# Designing a minibinder against Vigna ADP-ribosyl cyclase/cyclic ADP-ribose hydrolase

A tyrosine on one β-strand marks this site on the ADP-ribosyl cyclase/cyclic ADP-ribose hydrolase of Vigna, offering a partner both its backbone and its ring. Our binder has 79 residues. All structures and binding effects here are model predictions, not experimental findings.

Target sequence: MDNVSSSNKLPQKYDVLINFTGEDIHRKFVSHLNSVLSTVGLTTFLHHHNAVKSTHIQEPILSHCRVAIVVFTQTYSQSAWCLNQLLQIIKWHETYCRHVLPVYYEIQPSDVRLQKGDFGKALKETAQQIFSGQELEHGMSRWSLL

Starting binder: QQRIYIVDKGYMTPEQLRELLRRFLEDDDISLVPDPDFDPDDDDDGYGEYVIEVENLDDDELELRAAKFIAAFILIILQ

The two are predicted to dock like this:
Amino acid sequence: MDNVSSSNKLPQKYDVLINFTGEDIHRKFVSHLNSVLSTVGLTTFLHHHNAVKSTHIQEPILSHCRVAIVVFTQTYSQSAWCLNQLLQIIKWHETYCRHVLPVYYEIQPSDVRLQKGDFGKALKETAQQIFSGQELEHGMSRWSLL
Amino acid sequence: QQRIYIVDKGYMTPEQLRELLRRFLEDDDISLVPDPDFDPDDDDDGYGEYVIEVENLDDDELELRAAKFIAAFILIILQ
Repeated sequence: MDNVSSSNKLPQKYDVLINFTGEDIHRKFVSHLNSVLSTVGLTTFLHHHNAVKSTHIQEPILSHCRVAIVVFTQTYSQSAWCLNQLLQIIKWHETYCRHVLPVYYEIQPSDVRLQKGDFGKALKETAQQIFSGQELEHGMSRWSLL
Repeated sequence: QQRIYIVDKGYMTPEQLRELLRRFLEDDDISLVPDPDFDPDDDDDGYGEYVIEVENLDDDELELRAAKFIAAFILIILQ
């Protein structure tokens, strides 16, 4: 009888991280994207609030990722979790020169980049509710690069 | 109209991007459109001259075609 009960879990390595929010996009667009990437041999981490409850992306996951896809939707800026994760992804991109691929799903790139319209209003409200001071201001000054 | 935009943050040469789009030429719904945020006087702002637009499909067809394009894009930049 094999009595080995210890777990030797290694961090799973992922090629691509997909950052997003929303159950509808999860079941449709993101599901399609995950499936197509898997078909071509790329492993993906579905980076959404239910997968990661903390406000920090685990460094082993990001350290092995080669690309982060950020899926912006009209409701993305209503998610405090997403906004915090985006700041960490931008820091990762800048620190390690890794690729960030912005995808604008049914939203104009300028609405996100220039913080316009309903997206911009929600962004400001969510950011002011959760973040204070330098971290938010620094991250928000970098939005125009996406 | 339902649209998805994908932004190349300068990862591809124009030749690579043109070759990628050639693979999807028979797909009239995937095209390059000018990026209105591009400032030719400030190349350091991180904006390329064009964005990739996917349009004019029903929800499932649009989403699957965009996913296939993104996967092809990623395979090129990871080469």

The binder's first strand pairs with the target strand carrying that tyrosine, Tyr104. Its second helix runs from target Lys28 across a largely hydrophobic surface, and its loop aspartates meet target Arg113. Each step makes substitutions in the best binder so far, the reference.

## Step 1: p.Asp60Glu and p.Glu63Arg

The predicted effect of p.Asp60Glu with p.Glu63Arg on binding is about neutral, so the reference stays. In the second helix, position 60 trades a salt bridge with target Lys28 for a hydrogen bond to His32. Arg63 gives up glutamate's hydrogen bonds to target Phe29 and Tyr105 but bonds to the Lys28 backbone. Gains and losses may cancel.

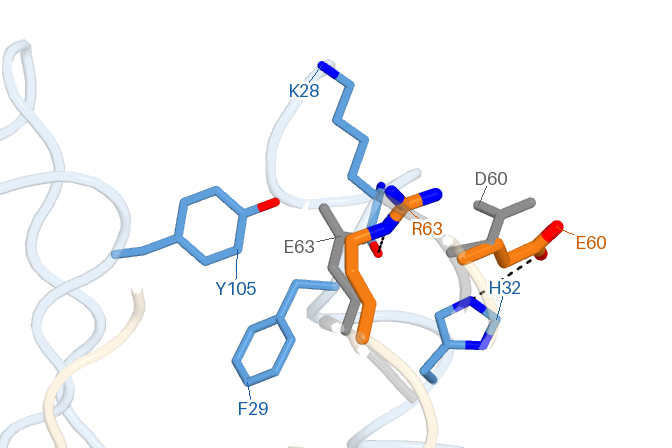
Substitutions p.Asp60Glu and p.Glu63Arg near target Lys28, Phe29, His32 and Tyr105, with old side chains gray, new ones orange and target residues blue. Throughout, dashed lines are the polar contacts of just the one model drawn; only those that persist from model to model count as bonds in the text.

## Step 2: p.Tyr5Thr and p.Asp35Glu

The p.Tyr5Thr, p.Asp35Glu variant shows reduced binding in the model. Threonine keeps the backbone pairing with target Tyr104 but no longer reaches Gln108, and binder Val7 loses its hold on target Pro102. Loop residue Glu35 retains the salt bridge to target Arg113, making the strand the likelier source of the loss.

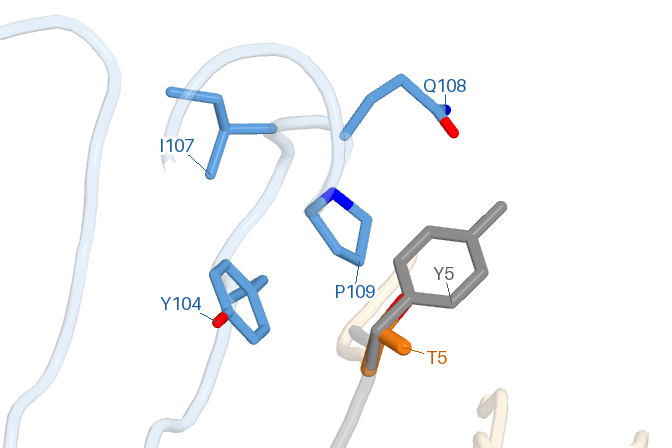
Substitution p.Tyr5Thr with target Tyr104, Ile107, Gln108 and Pro109.

## Step 3: p.Val7Ala and p.Ile30Val

With p.Val7Ala and p.Ile30Val, the binder is expected to bind about as tightly, and neither is kept. Alanine loses contact with target Tyr104 but preserves the backbone hydrogen bond to Pro102, which may matter more. Position 30, in the second strand, makes no lasting target contact either way.

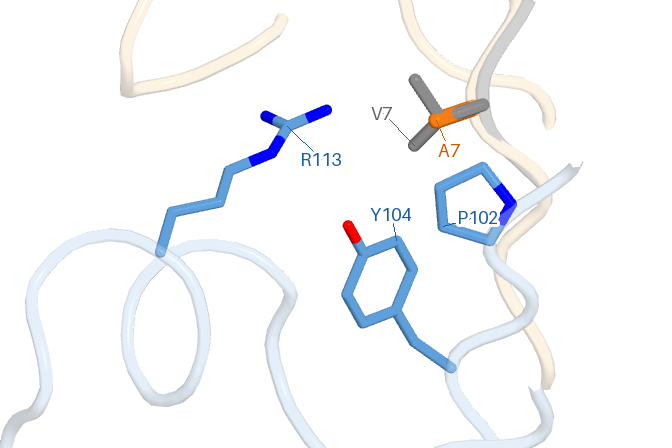
Substitution p.Val7Ala with target Pro102, Tyr104 and Arg113.

## Step 4: p.Ile4Phe and p.Tyr11Phe

Predicted affinity for the p.Ile4Phe, p.Tyr11Phe variant goes down. Phe4 rests against target Phe29 and Tyr105, as isoleucine does. In the following loop, Phe11 still meets target His99 but lacks the hydroxyl for bonding to the Val100 backbone, a plausible cost.

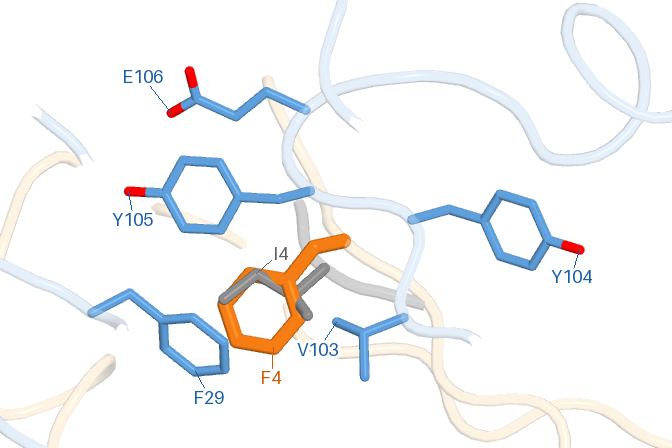
Substitution p.Ile4Phe with target Phe29 and Val103 through Glu106.

## Step 5: p.Tyr5Phe and p.Ile70Val

Together, p.Tyr5Phe and p.Ile70Val make the binder inferior to the reference in predicted binding. Phe5 preserves the ring contacts but drops the hydrogen bond to target Gln108. In the helix, the shorter Val70 keeps target Leu33 and loses Phe29 and Val103. Either trim could be responsible.

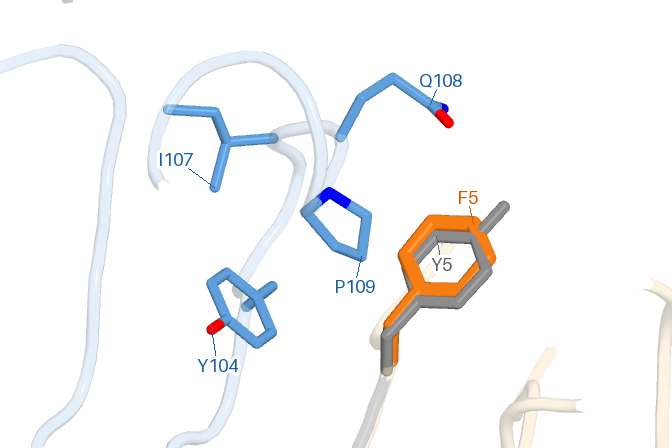
Substitution p.Tyr5Phe with target Tyr104, Ile107, Gln108 and Pro109.

## Step 6: p.Val7Phe and p.Leu64Tyr

The computed effect of p.Val7Phe with p.Leu64Tyr on binding is negative. Phe7 still touches target Pro102 but loses the backbone hydrogen bond that valine and alanine both make, suggesting that bulk disturbs strand pairing. On the helix, Tyr64 settles against target Val36, which leucine only grazes.

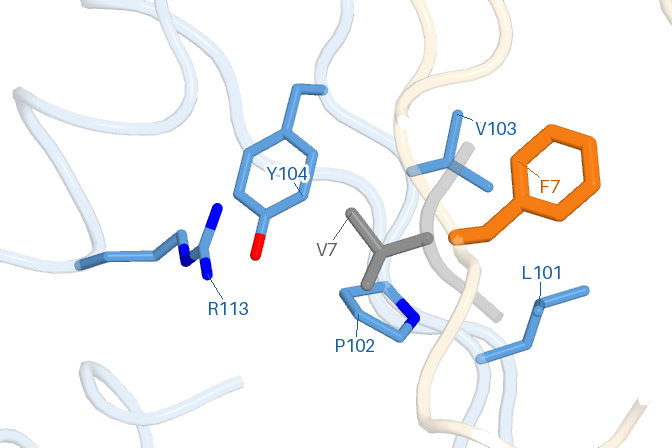
Substitution p.Val7Phe with target Leu101 through Tyr104 and Arg113.

## Step 7: p.Asp37Ser and p.Ile74Glu

The p.Asp37Ser, p.Ile74Glu variant shows greatly reduced predicted binding. Helix residue Ile74 nestles among target Val67, Ile69 and Leu101. Glutamate loses Leu101 and puts a charge among nonpolar groups, probably at a steep desolvation cost. Meanwhile, loop residue Ser37 replaces a salt bridge to target Arg113 with a hydrogen bond, although binder Glu49 picks up a bridge there.

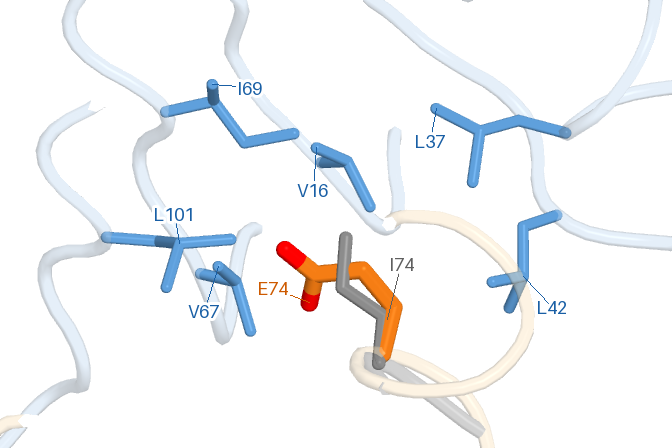
Substitution p.Ile74Glu with target Val16, Leu37, Leu42, Val67, Ile69 and Leu101.

## Step 8: p.Gly46Thr and p.Phe73Leu

With p.Gly46Thr and p.Phe73Leu, the binder is expected to bind more tightly, and this becomes the reference. Thr46 brushes target Leu145, where glycine makes no lasting contact, and Leu73 meets target Leu101 just as phenylalanine does. These contacts explain little. Threonine might stiffen its loop, or leucine might fit the helix face better.

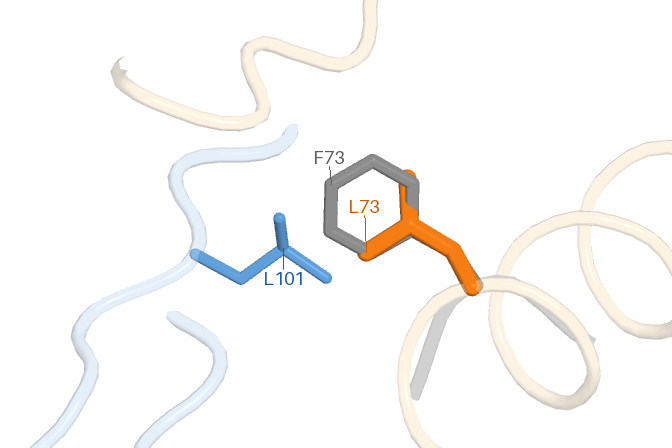
Substitution p.Phe73Leu with target Leu101.

## Step 9: p.Ile4Phe and p.Tyr5Leu

Predicted affinity for the p.Ile4Phe, p.Tyr5Leu variant falls sharply. The strand appears to slip by one residue. Phe4 takes over binder Arg3's backbone bond to target Glu106, while Leu5 abandons target Tyr104 for Phe29 and Tyr105, the former partners of Ile4. Binder Arg3 also lands near the like-charged target Lys28. Step 4 shows no such slip, so Phe4 alone does not seem to force it.

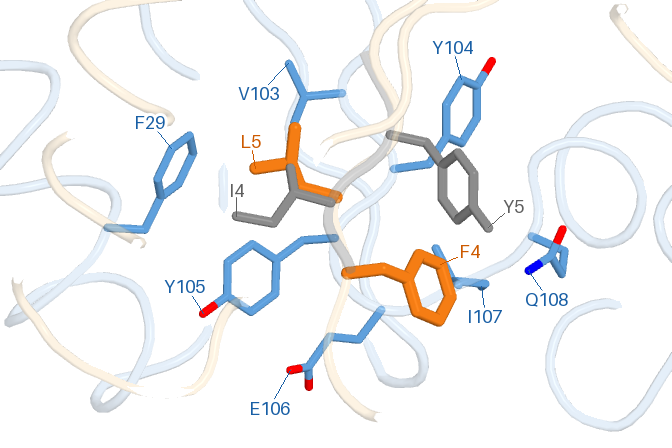
Substitutions p.Ile4Phe and p.Tyr5Leu, with the old binder overlaid on the new pose, beside target Phe29 and Val103 through Gln108.

## Step 10: p.Ala67Tyr and p.Leu75Ile

By prediction, p.Ala67Tyr and p.Leu75Ile leave the binder inferior to the reference. Binder Ala67 lies close against the target helix at His32, Leu33 and Val36. Tyrosine adds target Phe29 and the Lys28 backbone, but seems to crowd out binder Glu63, which loses its hydrogen bonds. Further along, Ile75 keeps target Val40 and loses Leu42.

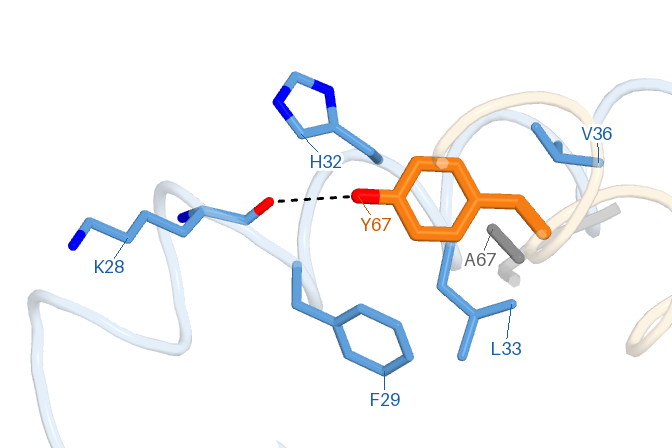
Substitution p.Ala67Tyr with target Lys28, Phe29, His32, Leu33 and Val36.

## Step 11: p.Glu55Arg and p.Glu63Arg

The predicted effect of p.Glu55Arg with p.Glu63Arg is positive, and both are carried forward. Arg63 again exchanges target Phe29 and Tyr105 for a hydrogen bond to the Lys28 backbone, and binder Leu78 gains target Leu42. Position 55, in the third strand, stays off the interface. Reducing this acidic binder's negative charge may help, but Arg63 also appears in the neutral step 1, so it cannot take the credit alone.

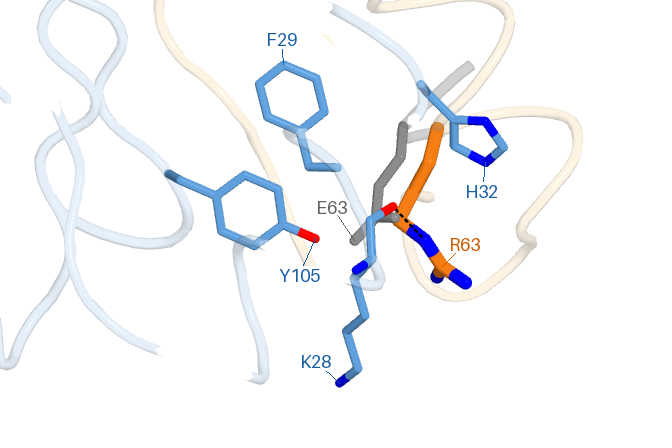
Substitution p.Glu63Arg with target Lys28, Phe29, His32 and Tyr105.

## Step 12: p.Asp8Gln and p.Phe38Lys

The p.Asp8Gln, p.Phe38Lys variant shows weaker modelled binding. Position 8 only skims target Leu101 in either form, and position 38 makes no lasting contact. The effect may be indirect, through altered loop shapes: binder Tyr5 loses its hydrogen bond to target Gln108, and binder Lys9 moves from the target's Leu145 backbone to that of Ser144.

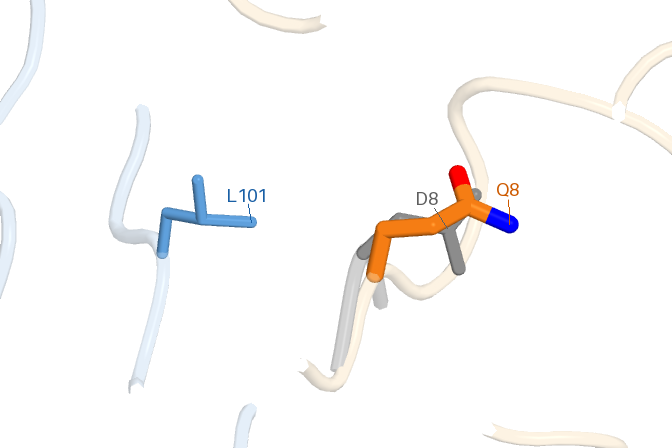
Substitution p.Asp8Gln with target Leu101.

## Step 13: p.Tyr5Leu and p.Phe38Lys

With p.Tyr5Leu and p.Phe38Lys, the binder is expected to bind less tightly. Unlike in step 9, Leu5 stays paired with target Tyr104, but it loses Gln108, as threonine does. That fits a preference for tyrosine, though Lys38, still off the interface, also occurs in step 12 and may contribute.

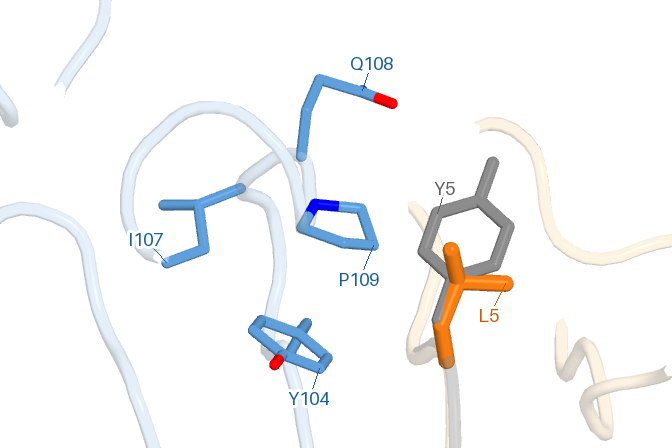
Substitution p.Tyr5Leu with target Tyr104, Ile107, Gln108 and Pro109.

## Step 14: p.Ile4Val and p.Asp35Tyr

Predicted affinity for the p.Ile4Val, p.Asp35Tyr variant drops. The shorter Val4 keeps target Tyr105 but loses Phe29. Tyr35 touches target Pro109 and hydrogen-bonds to Arg113, yet neither it nor binder Asp37 now forms a salt bridge with that arginine. Poorer filling and lost charge pairing could both count.

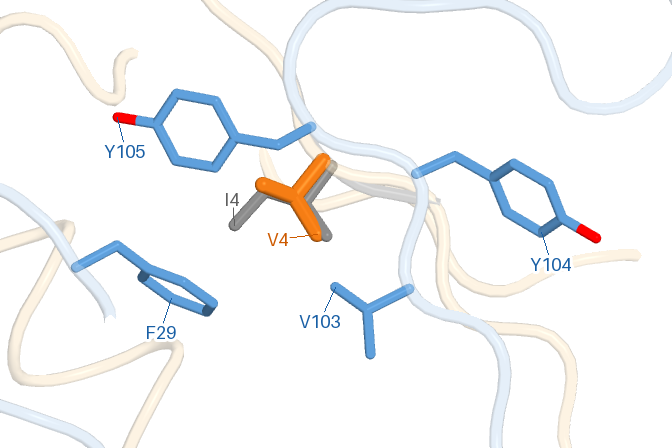
Substitution p.Ile4Val with target Phe29, Val103, Tyr104 and Tyr105.

## Step 15: p.Lys9Val and p.Leu75Trp

In computed binding, p.Lys9Val with p.Leu75Trp falls below the reference. Val9 stays beside target Pro102 but cannot replace lysine's hydrogen bond to the Leu145 backbone. Trp75 loses leucine's contacts with target Val40 and Leu42 and finds no others, perhaps because it is too large.

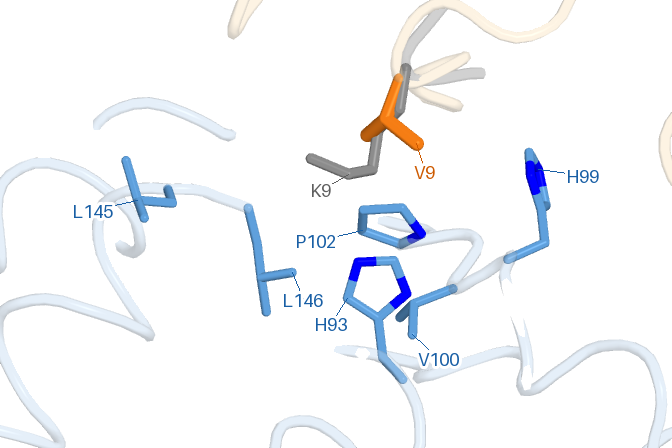
Substitution p.Lys9Val with target His93, His99, Val100, Pro102, Leu145 and Leu146.

## Step 16: p.Pro36Ile and p.Ala67Pro

The predicted effect of p.Pro36Ile with p.Ala67Pro is negative. Pro67 adds target Phe29 and Val36 to alanine's contacts, but proline lacks an amide hydrogen and may strain the helix. Position 36 remains peripheral, yet neighboring Asp37 loses its bonds to target Ser110 and Arg113, suggesting that Pro36 helps position the loop.

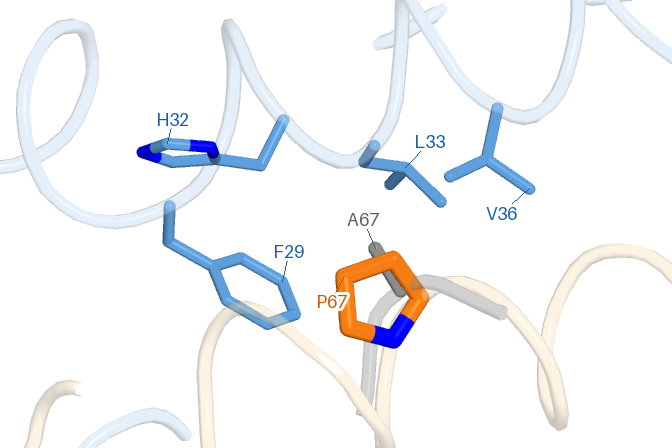
Substitution p.Ala67Pro with target Phe29, His32, Leu33 and Val36.

## The resulting binder

The best design comes from step 11 and carries p.Gly46Thr, p.Glu55Arg, p.Glu63Arg and p.Phe73Leu. It is predicted to bind far better than the starting binder, with a confidently modelled interface.

Final binder: QQRIYIVDKGYMTPEQLRELLRRFLEDDDISLVPDPDFDPDDDDDTYGEYVIEVRNLDDDELRLRAAKFIAALILIILQ

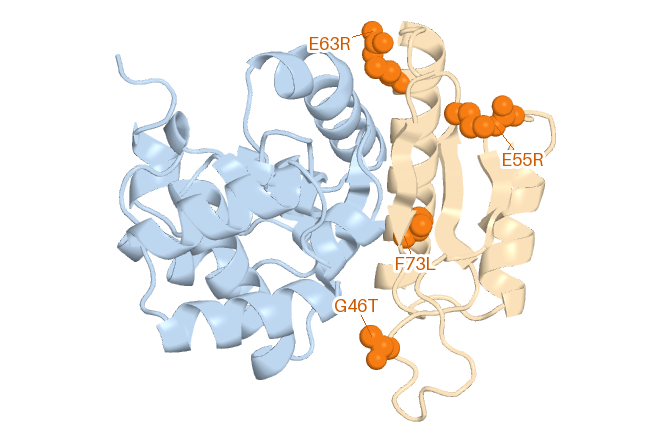
The final complex, with the target pale blue, the binder pale orange and side chains that differ from the start as orange spheres.

## What this target wants

Because substitutions come in pairs, single-position preferences remain inferences. The predictions favor a binder strand held in register with target Pro102, Tyr104 and Glu106. It carries isoleucine at 4 for target Phe29 and Tyr105, tyrosine at 5 for target Gln108, and a small residue at 7. In the loops, they favor Lys9 and Tyr11 as donors to the target backbone, and acids at 35 and 37 facing target Arg113.

On the helix, they favor alanine at 67 and aliphatic side chains at 70, 73, 74 and 75, covering target Phe29, Leu33, Val40, Leu42, Val67, Ile69 and Leu101. Thr46 is favored in combination with Leu73, and Arg55 with Arg63.

The predictions argue against charge at binder position 74, large rings at 7, 67 or 75, proline within the helix, and removing the tyrosine hydroxyls at 5 and 11.